# Varying a nanobody against an Lrp/AsnC family regulator

The target was an Lrp/AsnC family transcriptional regulator from Actinomycetes.

Target sequence: MIRRFTAELDLTALGRPVQALVAVHVYPPSRAVLQPFRDWVHTVPEVMGIFITTGSDDFLLHVAVSSTDELYSFVADRLTRHKEVMEVRTHIIYEHLTRRAIEATRPVTPPRNSGPS

Starting nanobody, numbered sequentially rather than by an antibody scheme: QVQLVESGGGLVQPGGSLRLSCAASGFTVSNNLMAWFRQAPGKEREGVSWLFGLSGGPTYVDSVKDRFTISRHNANNTVYLQMNMLKPEDTAIYYCAANGPGFFTYNFRRYEYWGQGTQVTVSS

The two are predicted to dock like this:
Amino acid sequence: MIRRFTAELDLTALGRPVQALVAVHVYPPSRAVLQPFRDWVHTVPEVMGIFITTGSDDFLLHVAVSSTDELYSFVADRLTRHKEVMEVRTHIIYEHLTRRAIEATRPVTPPRNSGPS
Amino acid sequence: QVQLVESGGGLVQPGGSLRLSCAASGFTVSNNLMAWFRQAPGKEREGVSWLFGLSGGPTYVDSVKDRFTISRHNANNTVYLQMNMLKPEDTAIYYCAANGPGFFTYNFRRYEYWGQGTQVTVSS
Repeated sequence: MIRRFTAELDLTALGRPVQALVAVHVYPPSRAVLQPFRDWVHTVPEVMGIFITTGSDDFLLHVAVSSTDELYSFVADRLTRHKEVMEVRTHIIYEHLTRRAIEATRPVTPPRNSGPS
Repeated sequence: QVQLVESGGGLVQPGGSLRLSCAASGFTVSNNLMAWFRQAPGKEREGVSWLFGLSGGPTYVDSVKDRFTISRHNANNTVYLQMNMLKPEDTAIYYCAANGPGFFTYNFRRYEYWGQGTQVTVSS
């Protein structure tokens, strides 16, 4: 069940030691408003990842920047320029722990090598 | 304990100027979202101006753009609203409001800290 191999980058070595989760509430929450905002955020180099979530926020952005000043400027000057952005919550990440090995919740069935090819 | 105290309100003629002050204690104005709201008689509380973080630029509601200026003075832990070219429509109770760092919102119902308000009356 391996989809791809990737490298884990050292964001500090790339000049992005400040990381945050930025929760964004967009109004109105229609596809006509959400999709252009999503497409714009996907072009933003400070955004490492985008989560589209249920609940009170529409987007949760993983942001990496050089300083807390740059983080708040991104929020105040880039995000809030979008009229559809009603609310932004910024959570600075002090520590991010990930699991090196992921266990299946049930036995893993090997991929079937019998499809048309 | 967080406390916000507004001052500087009063009676002024149309075209006049006032400077409102919001003195904060129990937190640092440079680290927080600071905002001014106002409420005219019989109306819902509305946003006037927002100042976010150290580097974020100020935001204004369109009706006060180019007439009002929000600023902060970190040494005395105070936020100001300079109001120029005042109109009768600006008559309201003005409130200082704040949220903790990293929480920007236009929704007045989402603010955690409020002052008691200061009355501004623009009348001939």

All structures and effects here came from comparing computed predictions, and none was measured.

## 1. Tyrosine 106 to arginine

We began in the binder's CDR3, where changing tyrosine 106 to arginine was predicted to strengthen binding greatly. The tyrosine had rested against the target's Met86 and paired with it backbone to backbone. Arginine kept both contacts and added hydrogen bonds to the backbone of target Thr80 and Val85. Its long reach and several hydrogen bond donors probably suited the carbonyl oxygens there.

Elsewhere, binder Gly56 and Thr59 gained hydrogen bonds to target Ser73 and Thr80, and binder Asp62 formed a salt bridge with target Lys83. This variant became the template, the design on which further substitutions were made.

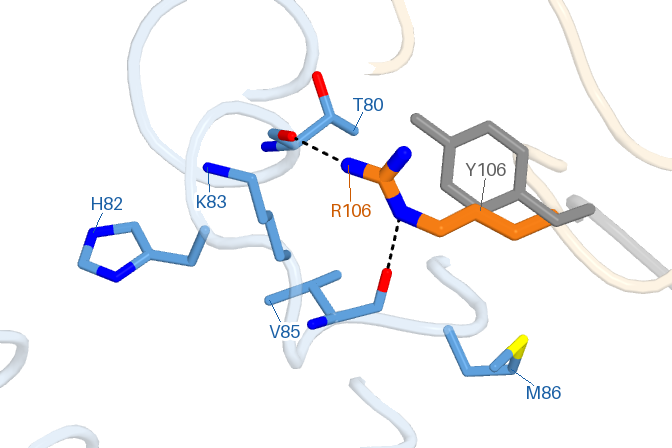
Tyrosine 106 to arginine beside target Thr80, Val85 and Met86, with the old side chain gray, the new one orange and target residues blue. Throughout, dashed lines are the polar contacts of just the one model drawn; the discussion ignores those that don't recur across predictions.

## 2. Phenylalanine 52 to valine, threonine 105 to valine

Next came phenylalanine 52 to valine in CDR2 and threonine 105 to valine in CDR3, and the pair ranked far worse. The ring at 52 had touched Tyr72 and Val75 on the target's helix, whereas valine touched Val75 and Ala76. At 105, valine preserved threonine's shape but lacked the hydroxyl that had bonded to target Glu87.

Binder Gly56 also lost its bond to Ser73, and binder Arg110 its packing against Glu87. Either substitution could have been responsible, and neither was kept.

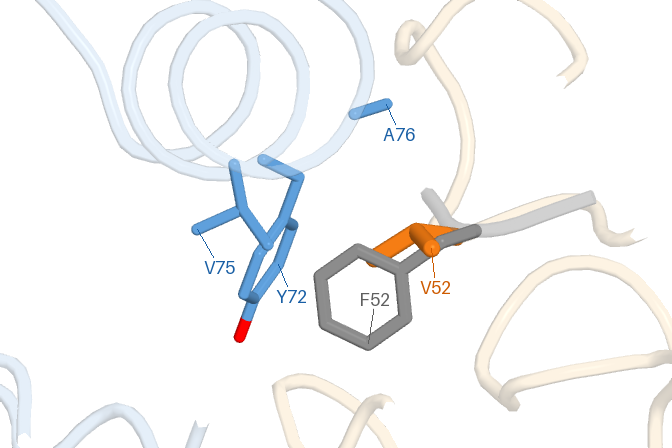
Phenylalanine 52 to valine, with target Tyr72, Val75 and Ala76.

## 3. Phenylalanine 103 to arginine, arginine 106 to proline

Within CDR3, phenylalanine 103 to arginine together with arginine 106 to proline was predicted to be severely damaging. Phe103 had lain across Glu87 and Arg89 on the target's strand. The variant could not be placed reliably, so we had only chemistry to go on. Proline lacks both a backbone amide hydrogen and arginine's donors, and a positive charge at 103 might have repelled Arg89.

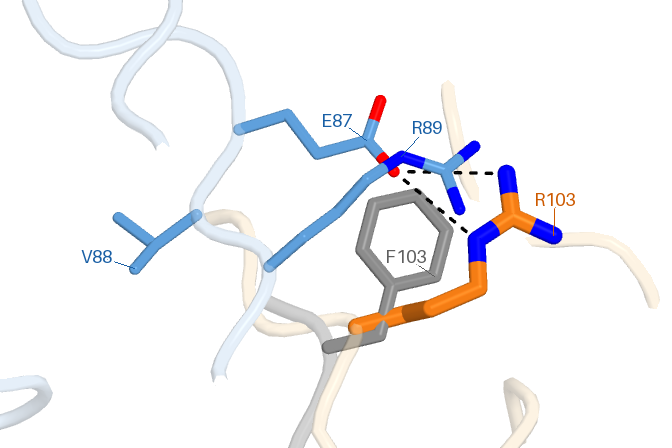
Phenylalanine 103 to arginine, with target Glu87, Val88 and Arg89.

## 4. Phenylalanine 104 to methionine

What about a single substitution, phenylalanine 104 to methionine? It ranked far worse. Like the ring, methionine touched target Thr80 and Val88 and kept the backbone bond to Val88, so its own contacts did not explain the drop.

The differences appeared in CDR2, where Phe52 shifted from target Tyr72 and Val75 to Ala76 and Thr80, and Ser55 lost a hydrogen bond to target Asp69. Perhaps a rigid ring filled the space between helix and strand better than a flexible chain. Phe104 stayed.

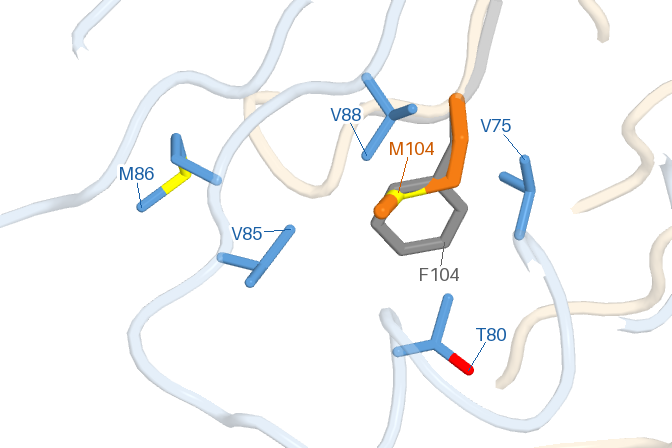
Phenylalanine 104 to methionine, among target Val75, Thr80, Val85 and Val88.

## 5. Glycine 102 to asparagine, threonine 105 to serine

Combining glycine 102 to asparagine with threonine 105 to serine was predicted to be advantageous. Glycine had held target Thr90 through backbone alone. Asparagine retained the backbone pairing, leaned on Thr90 and Tyr72, and hydrogen bonded to that tyrosine. Serine kept threonine's contacts with target Glu87.

Binder Phe52 also gained packing against Ala76 and Thr80, and Phe104 against Glu87. Asparagine looked the likelier contributor, although no variant isolated it. Both substitutions entered the template.

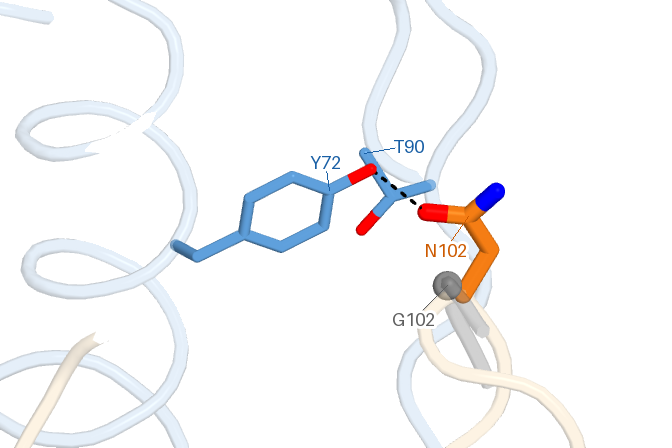
Glycine 102 to asparagine, with target Tyr72 and Thr90.

## 6. Arginine 106 to tyrosine, arginine 110 to methionine

Changing arginine 106 to tyrosine and arginine 110 to methionine was predicted to weaken binding sharply. No trustworthy arrangement of the complex emerged. In the template, Arg106 had bonded to the target's backbone, and Arg110 had formed a salt bridge with target Glu87, despite the like charge of Arg89 nearby. The result agreed with the first variant's preference for arginine at 106, but left the separate cost at 110 unknown.

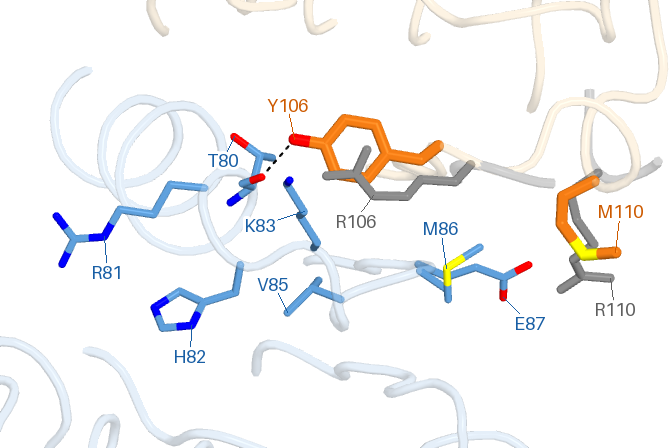
Arginine 106 to tyrosine and arginine 110 to methionine, near target Thr80, Val85, Met86 and Glu87.

## 7. Phenylalanine 52 to methionine, serine 105 to tyrosine

The variant carrying phenylalanine 52 to methionine and serine 105 to tyrosine ranked worse than the template. Methionine still reached target Val75 and Ala76, but no longer Thr80. Tyrosine lay against target Glu87 without serine's hydrogen bond, and binder Phe103 and Arg110 both stopped packing on that glutamate. The bulky ring may have crowded its neighbours, though the change at 52 could also have mattered.

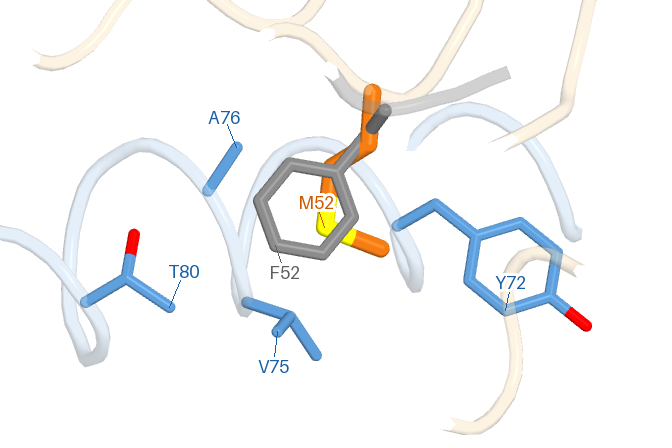
Phenylalanine 52 to methionine, with target Tyr72, Val75, Ala76 and Thr80.

## 8. Proline 58 to arginine, arginine 110 to lysine

Proline 58 to arginine, in CDR2, and arginine 110 to lysine were together predicted to be tolerated, ranking about level with the template. Proline's backbone had bonded to target Arg81, which the new arginine only grazed. Lysine reproduced the salt bridge to target Glu87, suggesting that either positive side chain could serve.

Binder Ser55 traded its bond to Asp69 for packing against Tyr72 and Ser73, while Phe52 lost touch with Val75 and Gly56 lost its bond to Ser73. With no net gain, the template stood.

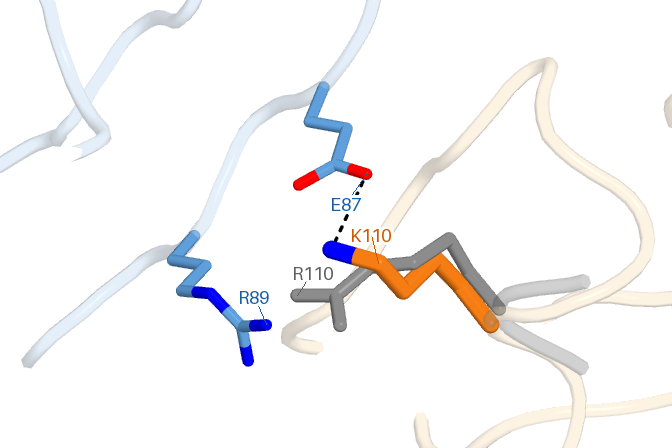
Arginine 110 to lysine, with target Glu87 and Arg89.

## 9. Asparagine 102 to glutamate, serine 105 to leucine

Asparagine 102 to glutamate with serine 105 to leucine ranked far worse. The modelled complex was too uncertain for us to read new contacts. Glutamate put a charge where a neutral amide had met target Tyr72 and Thr90, and leucine could not replace serine's hydrogen bond to target Glu87. Either mismatch might have unsettled CDR3.

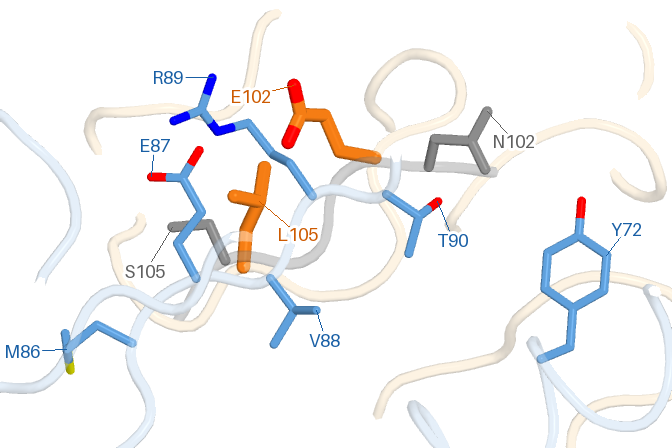
Asparagine 102 to glutamate and serine 105 to leucine, with target Tyr72 and Met86 through Thr90.

## 10. Serine 55 to glutamine, glycine 56 to proline

Back in CDR2, weaker binding was predicted for serine 55 to glutamine plus glycine 56 to proline. Glutamine still touched target Asp69 but lost serine's hydrogen bond to it. Glycine's backbone had bonded to target Ser73, whereas proline made no lasting contact. Small residues seemed to help this loop approach the helix, and both were retained.

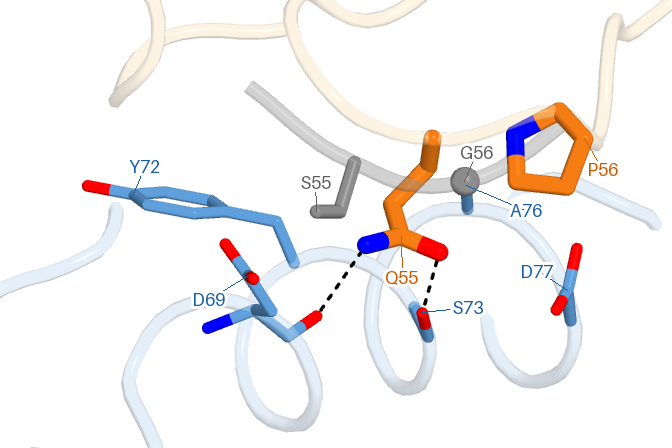
Serine 55 to glutamine and glycine 56 to proline, near target Asp69, Ser73 and Asp77.

## 11. Phenylalanine 104 to histidine, arginine 106 to tryptophan

Phenylalanine 104 to histidine, joined by arginine 106 to tryptophan, was predicted to be very damaging. No dependable binding position was found. Histidine offered a smaller, more polar ring where phenylalanine had met target Thr80, Glu87 and Val88. Tryptophan, for its part, probably could not reproduce arginine's several bonds to the target's backbone.

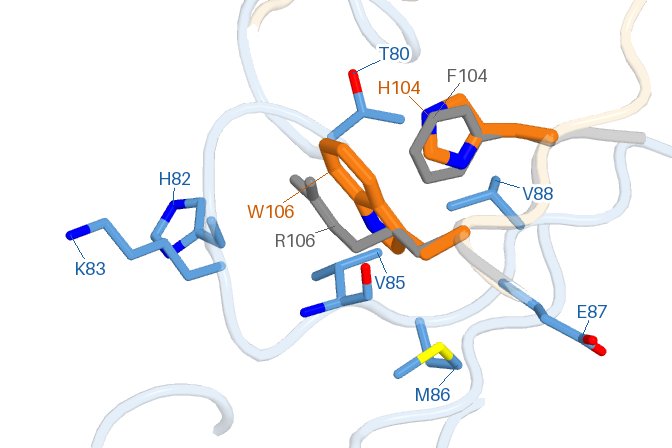
Phenylalanine 104 to histidine and arginine 106 to tryptophan, laid onto the template's pose near target Thr80 and Val85 through Val88.

## 12. Arginine 106 to isoleucine

Made alone, arginine 106 to isoleucine ranked far worse. Isoleucine preserved the packing and backbone pairing with target Met86, but the bonds to Thr80 and Val85 disappeared, as did binder Gly56's bond to Ser73. We had seen the same local contacts with the original tyrosine. Both comparisons suggested that arginine's polar tip supplied something that packing could not.

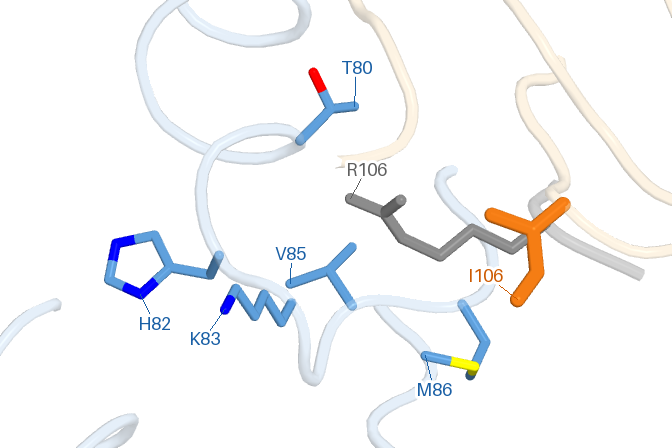
Arginine 106 to isoleucine, with target Thr80, His82, Lys83, Val85 and Met86.

## 13. Glycine 53 to serine, leucine 54 to serine

In CDR2, glycine 53 to serine with leucine 54 to serine was predicted to strengthen binding. Position 53 went from no consistent contact to brushing target Tyr72. Ser54 kept leucine's contact with Tyr72 and added packing and a hydrogen bond to target Ser73, while binder Phe52 let go of Val75.

A small hydroxyl group plausibly suited this polar part of the helix, though the credit belonged to the pair. Both serines joined the template.

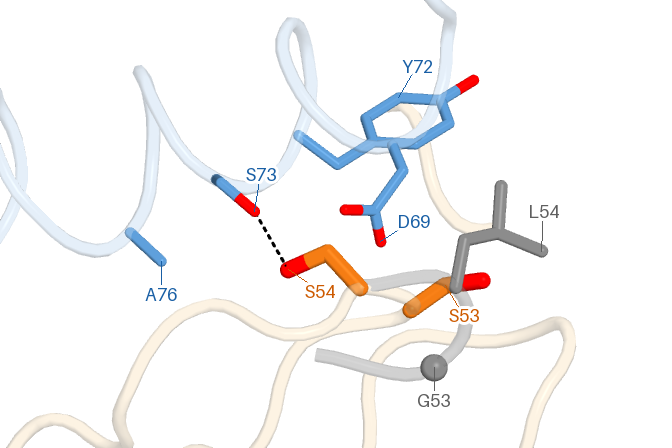
Glycine 53 to serine and leucine 54 to serine, with target Asp69, Tyr72, Ser73 and Ala76.

## 14. Phenylalanine 104 to glycine, arginine 110 to leucine

For phenylalanine 104 to glycine with arginine 110 to leucine, the prediction was much weaker binding. The variant had no reliable placement on the target. Glycine removed the ring that had sat against target Thr80, Glu87 and Val88, and leucine removed the charge paired with Glu87. Both losses could have contributed.

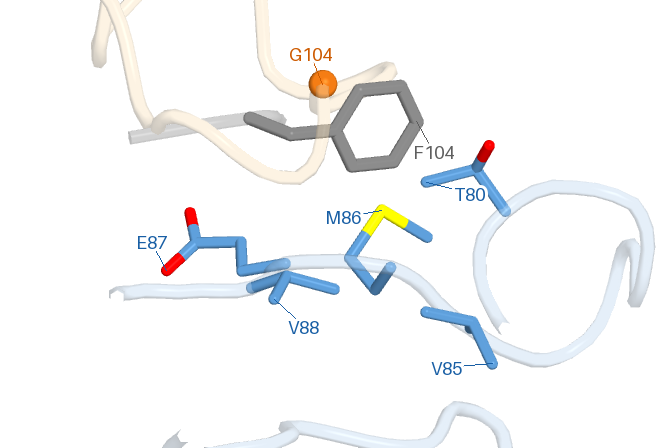
Phenylalanine 104 to glycine, laid onto the template's pose beside target Thr80, Glu87 and Val88.

## 15. Threonine 59 to isoleucine

Threonine 59 to isoleucine, in CDR2, was predicted to be tolerated, with essentially unchanged rank. Isoleucine stayed against target Thr80 but gave up the hydrogen bond, which therefore appeared dispensable. The template kept its threonine.

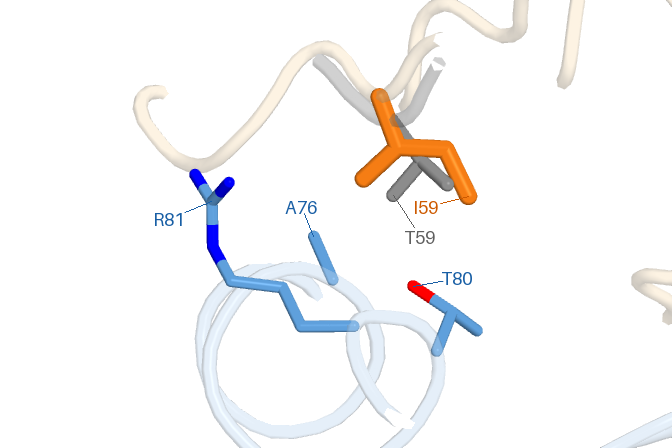
Threonine 59 to isoleucine, with target Ala76, Thr80 and Arg81.

## The resulting design and the target's preferences

The best design was variant 13, which ranked far better than the start and had a confidently predicted interface. It carried glycine 53 to serine, leucine 54 to serine, glycine 102 to asparagine, threonine 105 to serine and tyrosine 106 to arginine.

Final sequence: QVQLVESGGGLVQPGGSLRLSCAASGFTVSNNLMAWFRQAPGKEREGVSWLFSSSGGPTYVDSVKDRFTISRHNANNTVYLQMNMLKPEDTAIYYCAANGPNFFSRNFRRYEYWGQGTQVTVSS

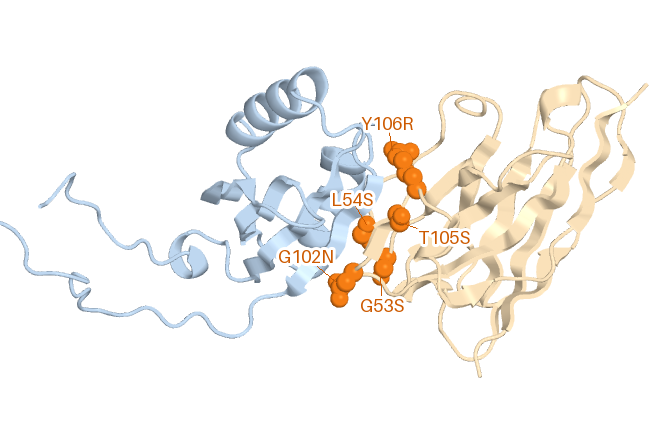
The final complex, with the target pale blue, the binder pale orange and side chains that differ from the start as orange spheres.

So what did this target want? The predictions favored a CDR3 whose backbone paired with target Thr90, Val88 and Met86 through positions 102, 104 and 106. The clearest side chain preferences were arginine at 106, bonding to the target's backbone, and phenylalanine at 104, packed between helix and strand. Evidence from paired substitutions also pointed to a neutral amide at 102, a ring at 103, and, facing target Glu87, a small hydroxyl residue at 105 and a positive charge at 110.

Along the target's helix, the predictions favored small residues at binder positions 53 to 56, with serines offering hydrogen bonds, and probably phenylalanine at 52. Positions 58 and 59 were more forgiving. The changes to avoid were, above all, replacing Arg106 or Phe104 and, less certainly, introducing hydrophobic or bulky residues at 105, charges at 102 or 103, or proline at 56.